Researcher: The target is the bacterial large ribosomal subunit protein bL28.

Target sequence: MSKCEITGKGPVVKNLVSHSNIKTKSTAQPNVQKKRIFSRVLNSMVRLQIATSAIRDMEHVGGFDSYILNSDDAKMSKRALAVKARIRKKMSTVKK

Starting nanobody, numbered sequentially along the chain: QVQLVESGGGSVQAGGSLRLSCAASGSTLSIYYVGWFRQAPGKEREGVAALAWTIGDTYYADSVKGRFTVSLDNAKNTVYLQMNSLKPEDTALYYCAATLNFINDVLNPNEYGYWGQGTQVTVSA

A model of the two together, with the target as the first chain:
């Protein structure tokens, strides 16, 4: 199942009502795509599976680094957590 | 897109303390660093202290280490500069500044794009 590695958004189960009043279960998929995203702190591309809503959100906050640093760790994949940790470490070593 | 307002300046005798505040508004989730800078008459603006907005790391000029402490109140989007053991040479116009980009030298004023109006600190002997 495809999941956003930053927000944890994934498929949801919906009920569809037919003309016979029989409910049919379906899966509504968030629009999640593998994307290469530039990290200004790391000065490199990072590849993550990201929902399009998260892409819009990171544009509103001025980029990927700010977005992932402010994201909830509990919802993030191991790969996204590793990227966040790399960014945090780089920011901690500034001013040499 | 970021507005900064300093407050808390004033006059104090040597050995005294003051706390400066820098209230940030606007695109505050985009801030990477906030720095405190000062400019005394006849001198260039110099970096005093800085804070990494999200990660909380702090940085100090050698001249203020052990005397000044920078901190952040996330709920108020406000950065503080606690100045203890003040000396007459600390007299200056103090500014807060923010950058929305990753930078290499957090105490270099030329790397900051958003500035407050400044608050005067005067330390008498």
């Amino acid at each position: 199942m495809s999941k956003c590695e930053i927000t944890g958004k994934g498929p949801v189960v919906k009920n569809l009502v037919s003309h016979s009043n029989i409910k049919t279960k379906s899966t509504a998929q968030p629009n999640v795509q593998k994307k290469r995203i530039f990290s200004r702190v790391l000065n490199s591309m990072v590849r993550l599976q990201i929902a399009t809503s998260a892409i819009r959100d990171m544009e509103h906050v001025g980029g990927f680094d700010s977005y992932i640093l402010n994201s909830d760790d509990a919802k993030m994949s191991k790969r996204a957590l590793a990227v966040k940790a790399r960014i945090r470490k780089k920011m901690s070593t500034v001013k040499k | 897109q970021v507005q900064l307002v300093e407050s808390g300046g004033g006059s104090v005798q040597a050995g005294g303390s003051l706390r400066l505040s820098c209230a940030a508004s606007g695109s505050t989730l985009s801030i990477y660093y906030v720095g405190w800078f000062r400019q005394a008459p006849g001198k260039e603006r110099e970096g005093v202290a800085a804070l990494a907005w999200t990660i909380g790391d702090t940085y100090y000029a050698d001249s203020v280490k052990g005397r000044f402490t920078v901190s952040l109140d996330n709920a108020k989007n406000t950065v503080y500069l606690q100045m203890n053991s003040l000396k007459p040479e600390d007299t200056a116009l103090y500014y807060c500044a923010a950058t929305l980009n990753f930078i290499n030298d957090v105490l270099n004023p030329n790397e900051y794009g958003y500035w407050g109006q400044g608050t005067q600190v005067t330390v008498s002997a």

Modeller: All structures and binding effects discussed here are predicted by computation, not measured in a laboratory.

Researcher: What does Y32W/L100Y do to the starting nanobody?

Modeller: It is predicted to be harmful. Binder Y32, in CDR1, lies against target V41, D65 and M91 and hydrogen-bonds to D65, while L100 in CDR3 only grazes target R40. Both side chains grow, and tryptophan lacks tyrosine's hydroxyl, but the variant has no reliable pose to show which change matters.

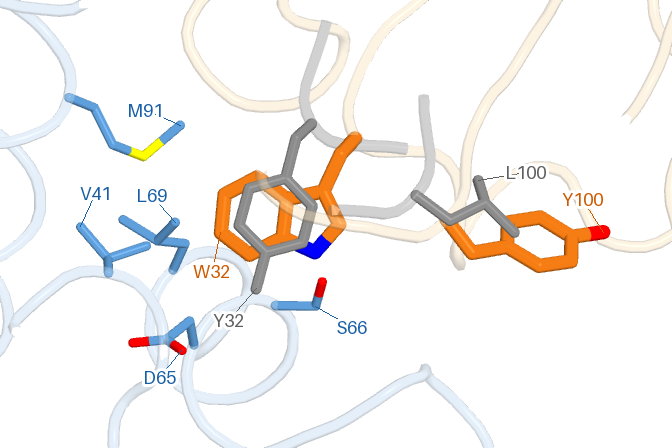
Y32W/L100Y near target V41, D65 and M91, with old side chains gray, new ones orange and target residues blue. Here and below, any dashes link polar atoms that lie close in one sampled model; the text counts only contacts that most of the models share.

Researcher: And L29G/I55L?

Modeller: That pair comes out behind in the prediction. Binder L29 in CDR1 rests on target V61, and I55 in CDR2 on target R88, M91 and S92. Glycine removes one hydrophobic side chain and leucine reshapes the other. Their separate effects are unclear, as is the variant's position on the target.

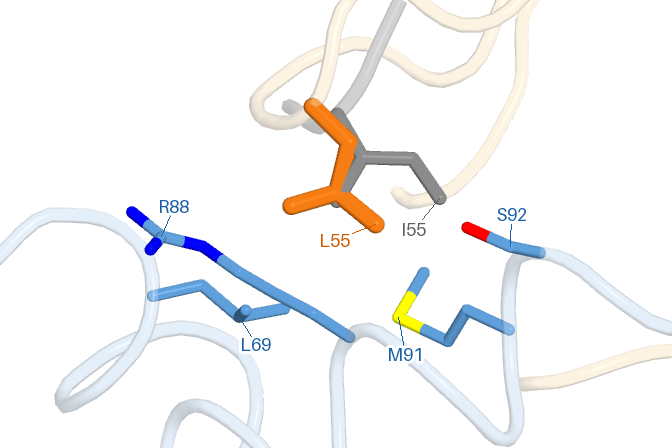
I55L with target L69, R88, M91 and S92.

Researcher: What happens with D57S, in CDR2?

Modeller: The modelled interface improves. Serine keeps aspartate's hydrogen bond to target S92 and also packs against that residue, suggesting that a small, neutral side chain fits more closely. This variant becomes the parent, the design that receives further substitutions.

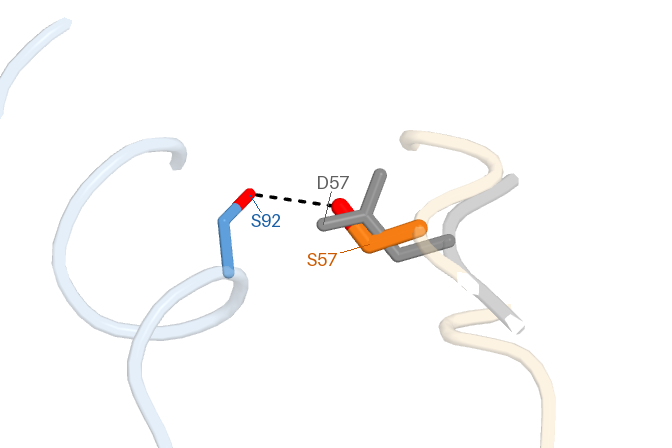
D57S beside target S92.

Researcher: How does I55L fare alone?

Modeller: It falls behind the parent in the prediction. Isoleucine sits against target R88, M91 and S92, whereas leucine yields no dependable pose. The two are equal in size and both hydrophobic, so where the side chain branches probably matters.

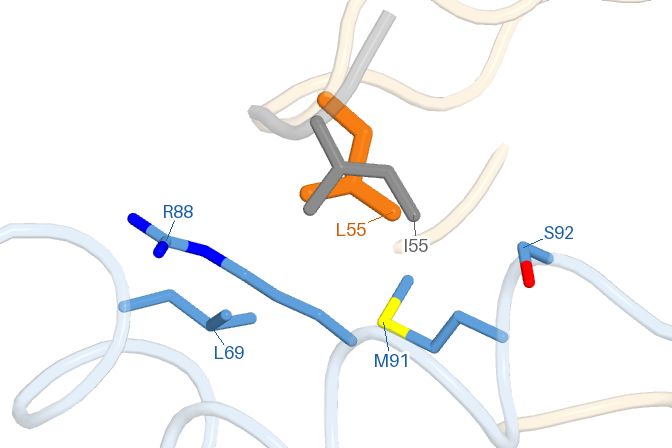
I55L near target L69, R88, M91 and S92.

Researcher: What about L107H, in CDR3?

Modeller: It is predicted to be harmless but no help, so the parent stays. Histidine leans on target K96 as leucine does. That lysine loses a backbone hydrogen bond with binder Y60 and a salt bridge with binder D62, but also escapes the like charge of binder K65, which may compensate.

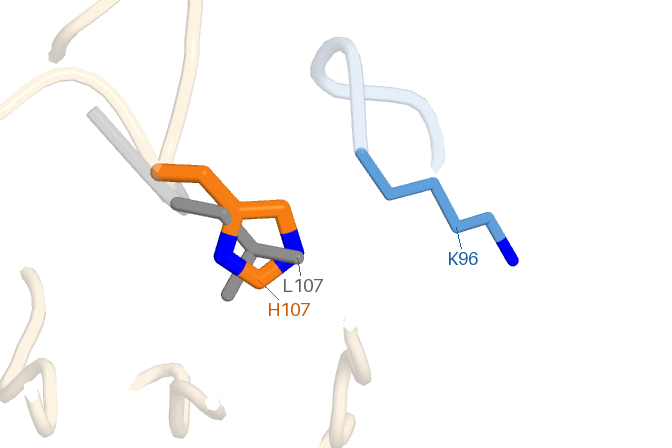
L107H beside target K96.

Researcher: Does N110D, in the same loop, change anything?

Modeller: The modelled interface is about as good as before. Neither side chain has a lasting contact with the target, and binder D105 loses its packing on target K95 at no evident cost. The substitution is not kept.

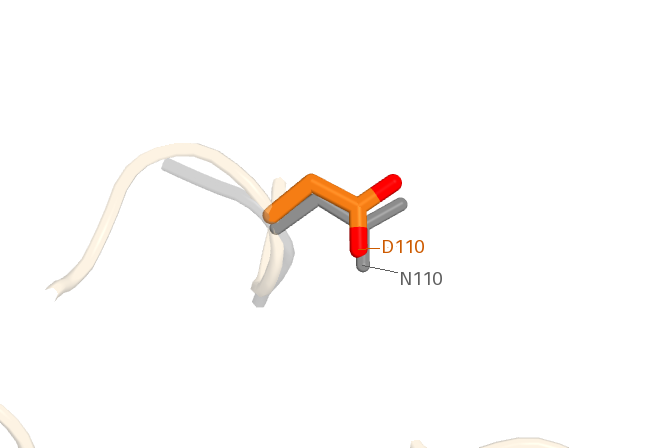
N110D, with no target residue close enough to draw.

Researcher: And D105H, also in CDR3?

Modeller: It comes out far ahead in the prediction. Aspartate and histidine both pack against target K95, so the contacts do not explain the gain. A ring may cover the lysine's hydrocarbon stem better, and the parent's aspartate forms no salt bridge there to lose. The parent now carries D57S/D105H.

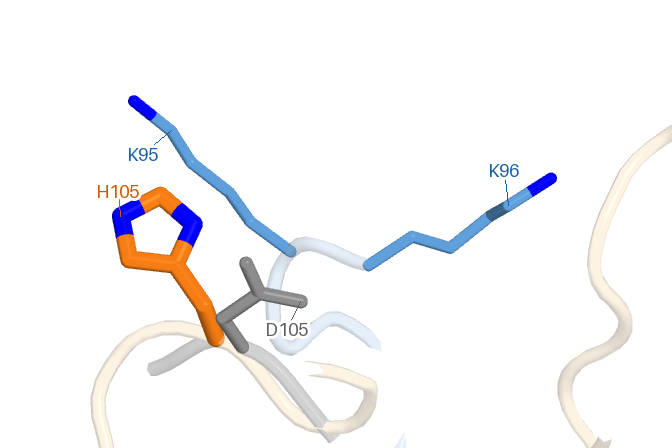
D105H with target K95 and K96.

Researcher: What is the effect of F102I?

Modeller: The modelled interface deteriorates. In CDR3, the phenylalanine reaches target V41, K90, M91 and V94, but isoleucine retains only V41. Binder Y32 also loses its packing and hydrogen bond with target D65. The broad ring seems to fill a largely nonpolar patch that isoleucine cannot span.

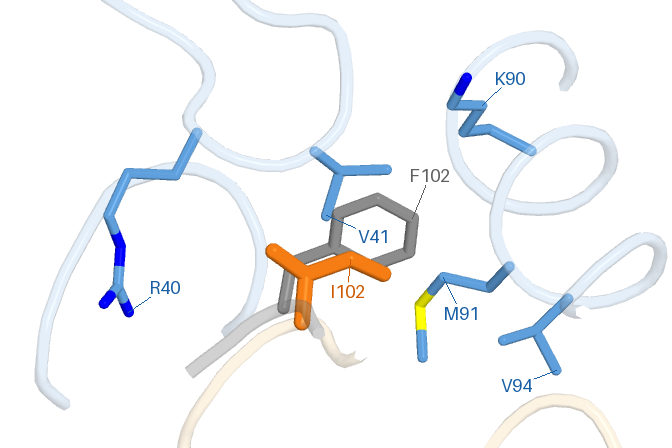
F102I among target V41, K90, M91 and V94.

Researcher: How about Y32F/N104D?

Modeller: Together they are predicted to be harmful. F32 keeps the packing on target V41, D65 and M91 and adds S66, but has no hydroxyl to bond with D65. Binder position 104 only brushes target V94 and K95 either way. New contacts, from binder L29 to target N70 and binder H105 to target K96, do not compensate. The missing hydrogen bond is a plausible cause, though N104D may contribute.

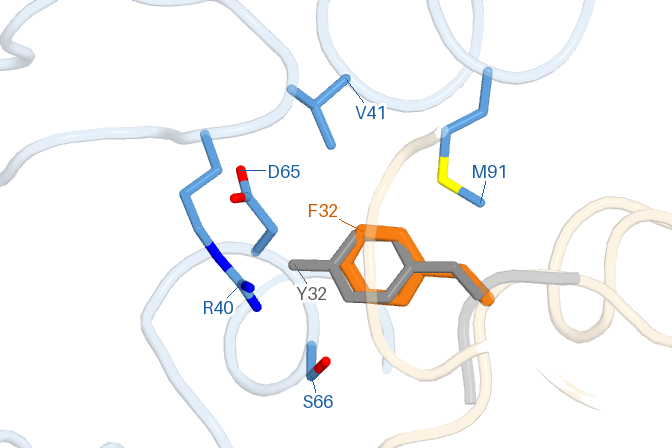
Y32F with target V41, D65, S66 and M91.

Researcher: What does I55W do?

Modeller: The modelled interface deteriorates sharply. Tryptophan keeps target M91 but trades R88 for L69. In CDR1, binder S30 and Y33 lose their hydrogen bonds to the backbone of target V61 and M91, and Y32 leaves M91 while gaining R40. Binder N104 picks up a backbone bond to target K95, but the bulky ring appears to unseat the binder.

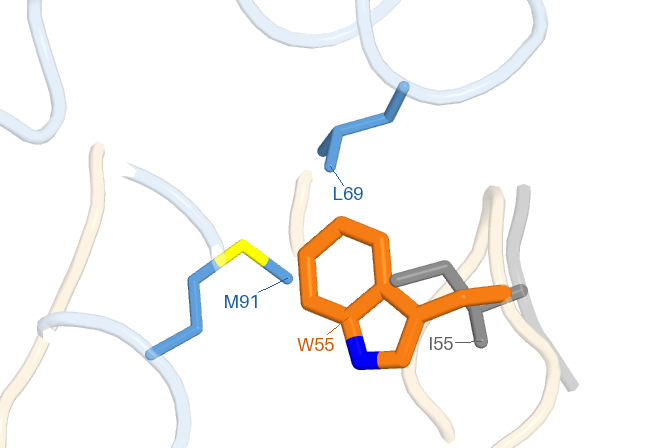
I55W near target L69 and M91, with the old binder laid onto the new pose.

Researcher: And V106N, in CDR3?

Modeller: The variant comes out behind in the prediction. Asparagine preserves valine's packing on target V94 and its backbone hydrogen bond with K95. Binder Y59 loses touch with V94, though, while binder L29 gains a backbone bond to target S66. A polar amide is probably a poorer neighbour for the nonpolar V94.

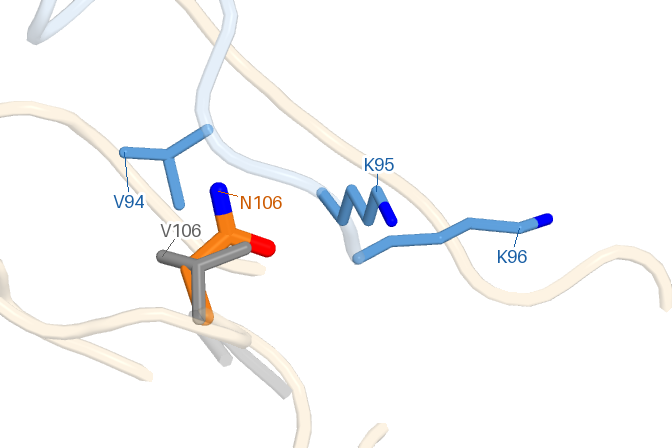
V106N with target V94, K95 and K96.

Researcher: Where does I55Q land?

Modeller: Far behind the parent in the prediction. Glutamine still touches target R88 and M91, but binder Y32 loses its hydrogen bond to target D65, and binder L29 gains contact with target N70. A flexible, polar side chain may hold this spot less well than isoleucine.

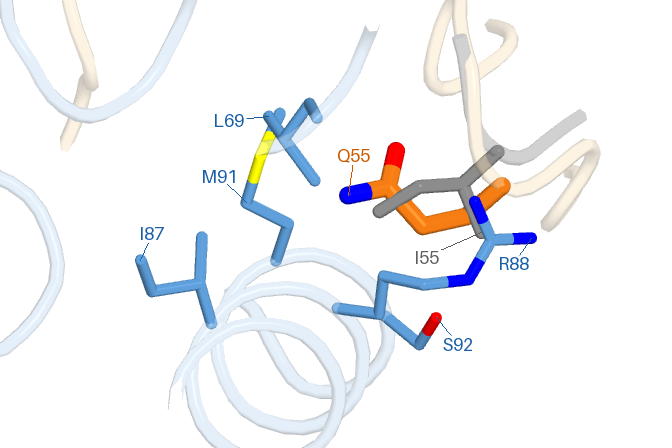
I55Q near target L69, R88, M91 and S92.

Researcher: What about F102M/H105W?

Modeller: It is predicted to be very harmful. Methionine replaces the ring that covers target V41, K90, M91 and V94, and tryptophan enlarges the residue on target K95. No trustworthy pose emerges. Losing the phenylalanine would fit the F102I result, but either substitution could be responsible.

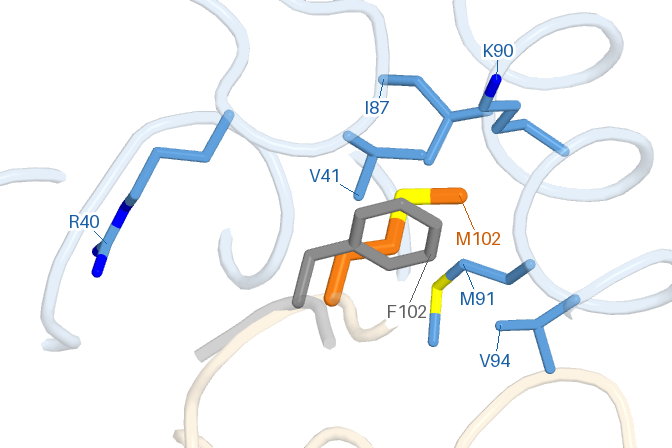
F102M near target V41, K90, M91 and V94, with the variant laid onto the earlier design's pose.

Researcher: How does I55T compare with the parent?

Modeller: The modelled interface deteriorates badly. Threonine keeps target R88 but loses M91. It branches as isoleucine does but is shorter and polar, so branching alone seems insufficient. Taken with leucine, tryptophan and glutamine, it suggests the site needs isoleucine's shape, size and hydrophobicity together.

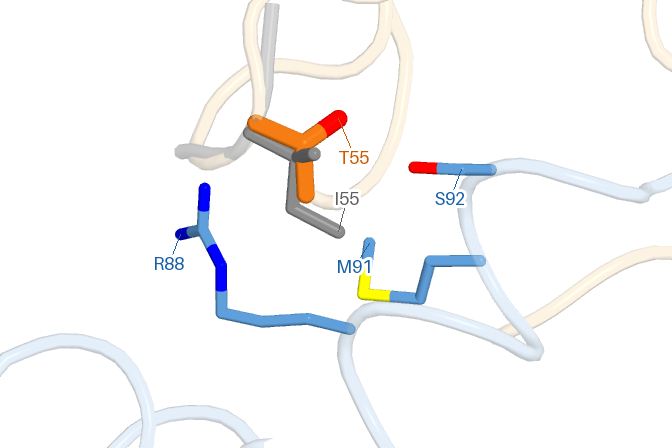
I55T with target R88, M91 and S92.

Researcher: And Y32R?

Modeller: It comes out far behind in the prediction, with no well-defined pose. Arginine could in principle pair with target D65, but it gives up the aromatic ring lying on V41 and M91 and brings positive charge near target R40. Tyrosine probably suits the site by combining a flat face with a hydrogen bond donor.

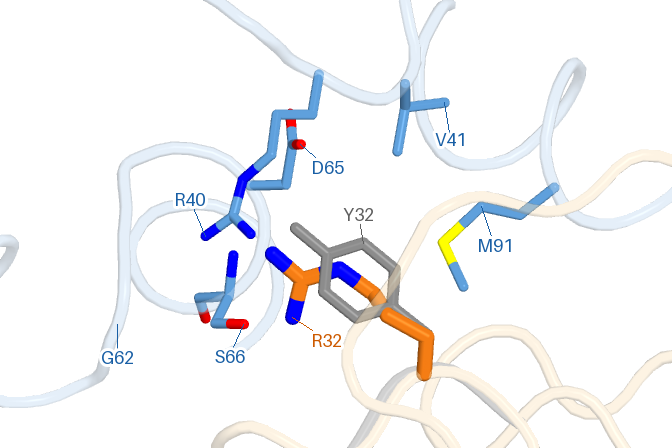
Y32R near target R40, V41, D65 and M91, with the variant laid onto the earlier design's pose.

Researcher: What happens with L107D?

Modeller: It is predicted to be harmful. Aspartate touches target K96 as leucine does, but forms no salt bridge, and the contacts leave the loss unexplained. Since histidine is tolerated, a larger, mostly uncharged side chain may sit better along this lysine.

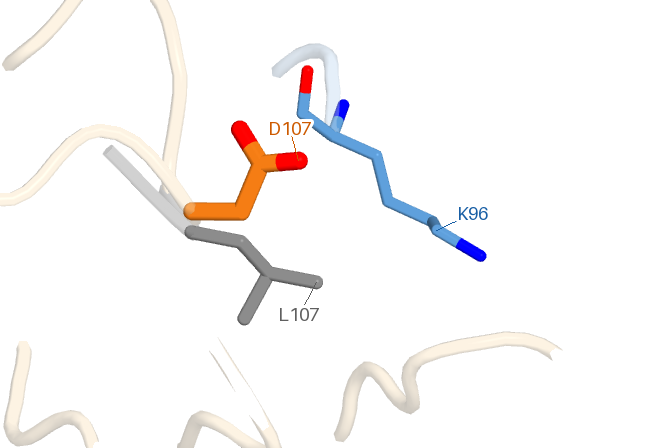
L107D beside target K96.

Researcher: What about Y59S/I103V, in CDR2 and CDR3?

Modeller: The pair comes out ahead in the prediction. Binder Y59 hydrogen-bonds to the backbone of target M91 and S92 and packs on S92 and V94, whereas serine merely grazes K96. Position 103 hardly touches target V94 before or after. Meanwhile, binder I55 gains packing on target L69, H105 reaches target K96, and L107 forms a backbone hydrogen bond with K96. Smaller side chains may let the loops settle closer, though neither substitution can be credited alone. Both join the parent.

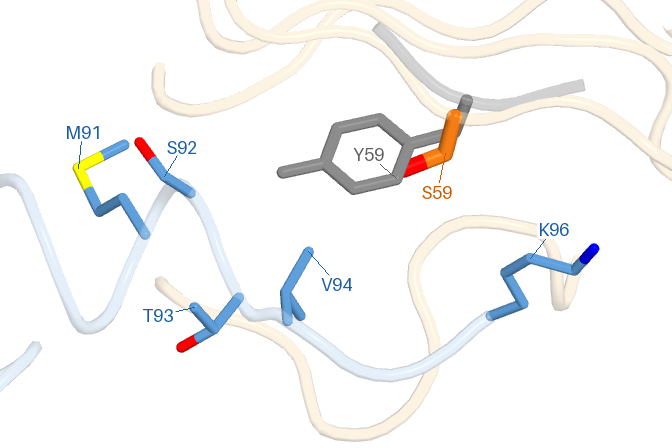
Y59S with target M91, S92, V94 and K96.

Researcher: And L100Q?

Modeller: It is predicted to be harmless, with no real gain. A glancing contact with target R40 becomes a backbone hydrogen bond, which may be worth little at the edge of the interface. The parent keeps leucine.

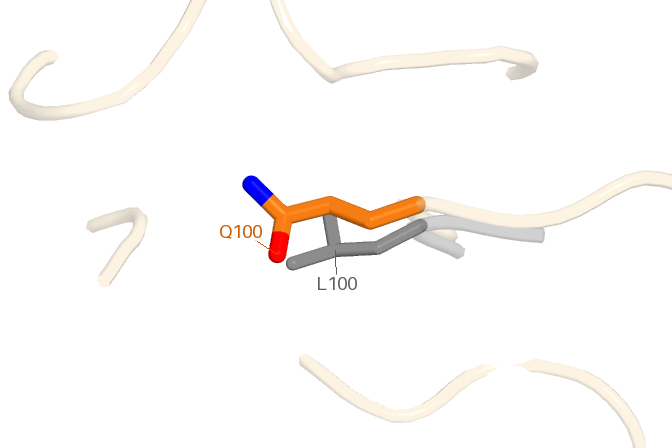
L100Q, with no target residue near enough to be shown.

Researcher: What does L29R/F102E do?

Modeller: The modelled interface deteriorates severely, and the binder's placement becomes uncertain. Both substitutions put charge where hydrophobic side chains sat: L29 on target V61, and F102 on target V41, K90, M91 and V94. Burying charges there is likely costly, but their shares cannot be separated.

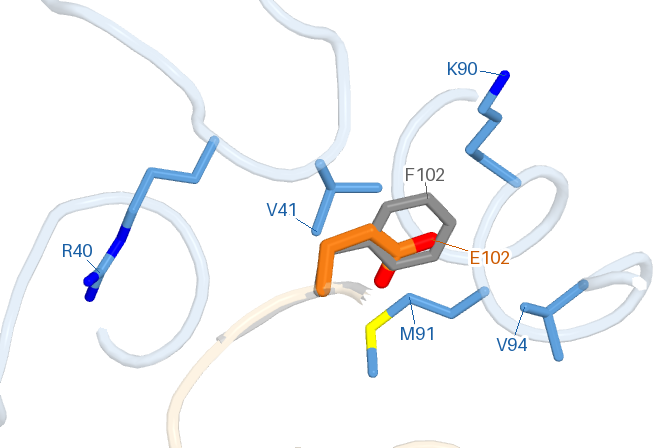
F102E near target V41, K90, M91 and V94, with the variant laid onto the earlier design's pose.

Researcher: Which design is best overall?

Modeller: The one carrying D57S/Y59S/I103V/D105H. It comes out far ahead of the starting nanobody in the prediction, with a confidently modelled interface.

Its sequence is: QVQLVESGGGSVQAGGSLRLSCAASGSTLSIYYVGWFRQAPGKEREGVAALAWTIGSTSYADSVKGRFTVSLDNAKNTVYLQMNSLKPEDTALYYCAATLNFVNHVLNPNEYGYWGQGTQVTVSA

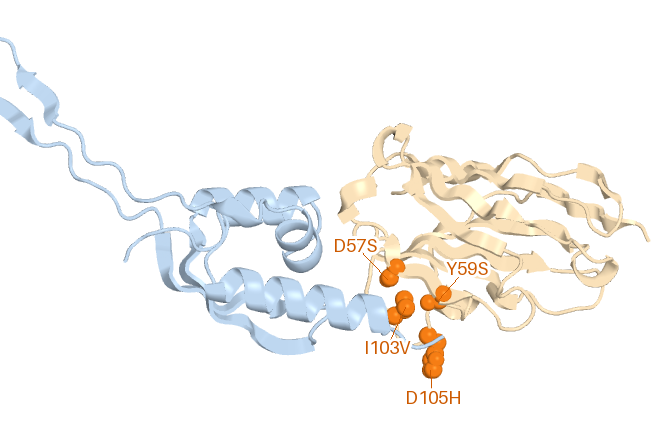
The final complex, with the target pale blue, the binder pale orange and side chains that differ from the start as orange spheres.

Researcher: What does this target want from a binder?

Modeller: The predictions favor close, largely hydrophobic packing around target M91. Binder F102 supplies a broad ring across target V41, K90, M91 and V94, while I55 fits against L69, R88 and M91. Binder Y32 offers both a ring and a hydroxyl for target D65. Binder L29 rests on target V61, and S30 and Y33 hydrogen-bond to the target's backbone, though none of these is varied alone.

Toward the target's tail, the predictions favor a small serine at binder 57 beside S92, nonpolar V106 on V94, and histidine at 105 with leucine or histidine at 107 along K95 and K96. Backbone hydrogen bonds and a salt bridge from binder D62 to target K96 support this stretch. The smaller S59 and V103 are favored as a pair, and binder positions 100 and 110 tolerate the changes tried.

The predictions argue against replacing binder Y32, I55 or F102, making 106 polar, or placing aspartate at 105 or 107 simply because a target lysine is nearby.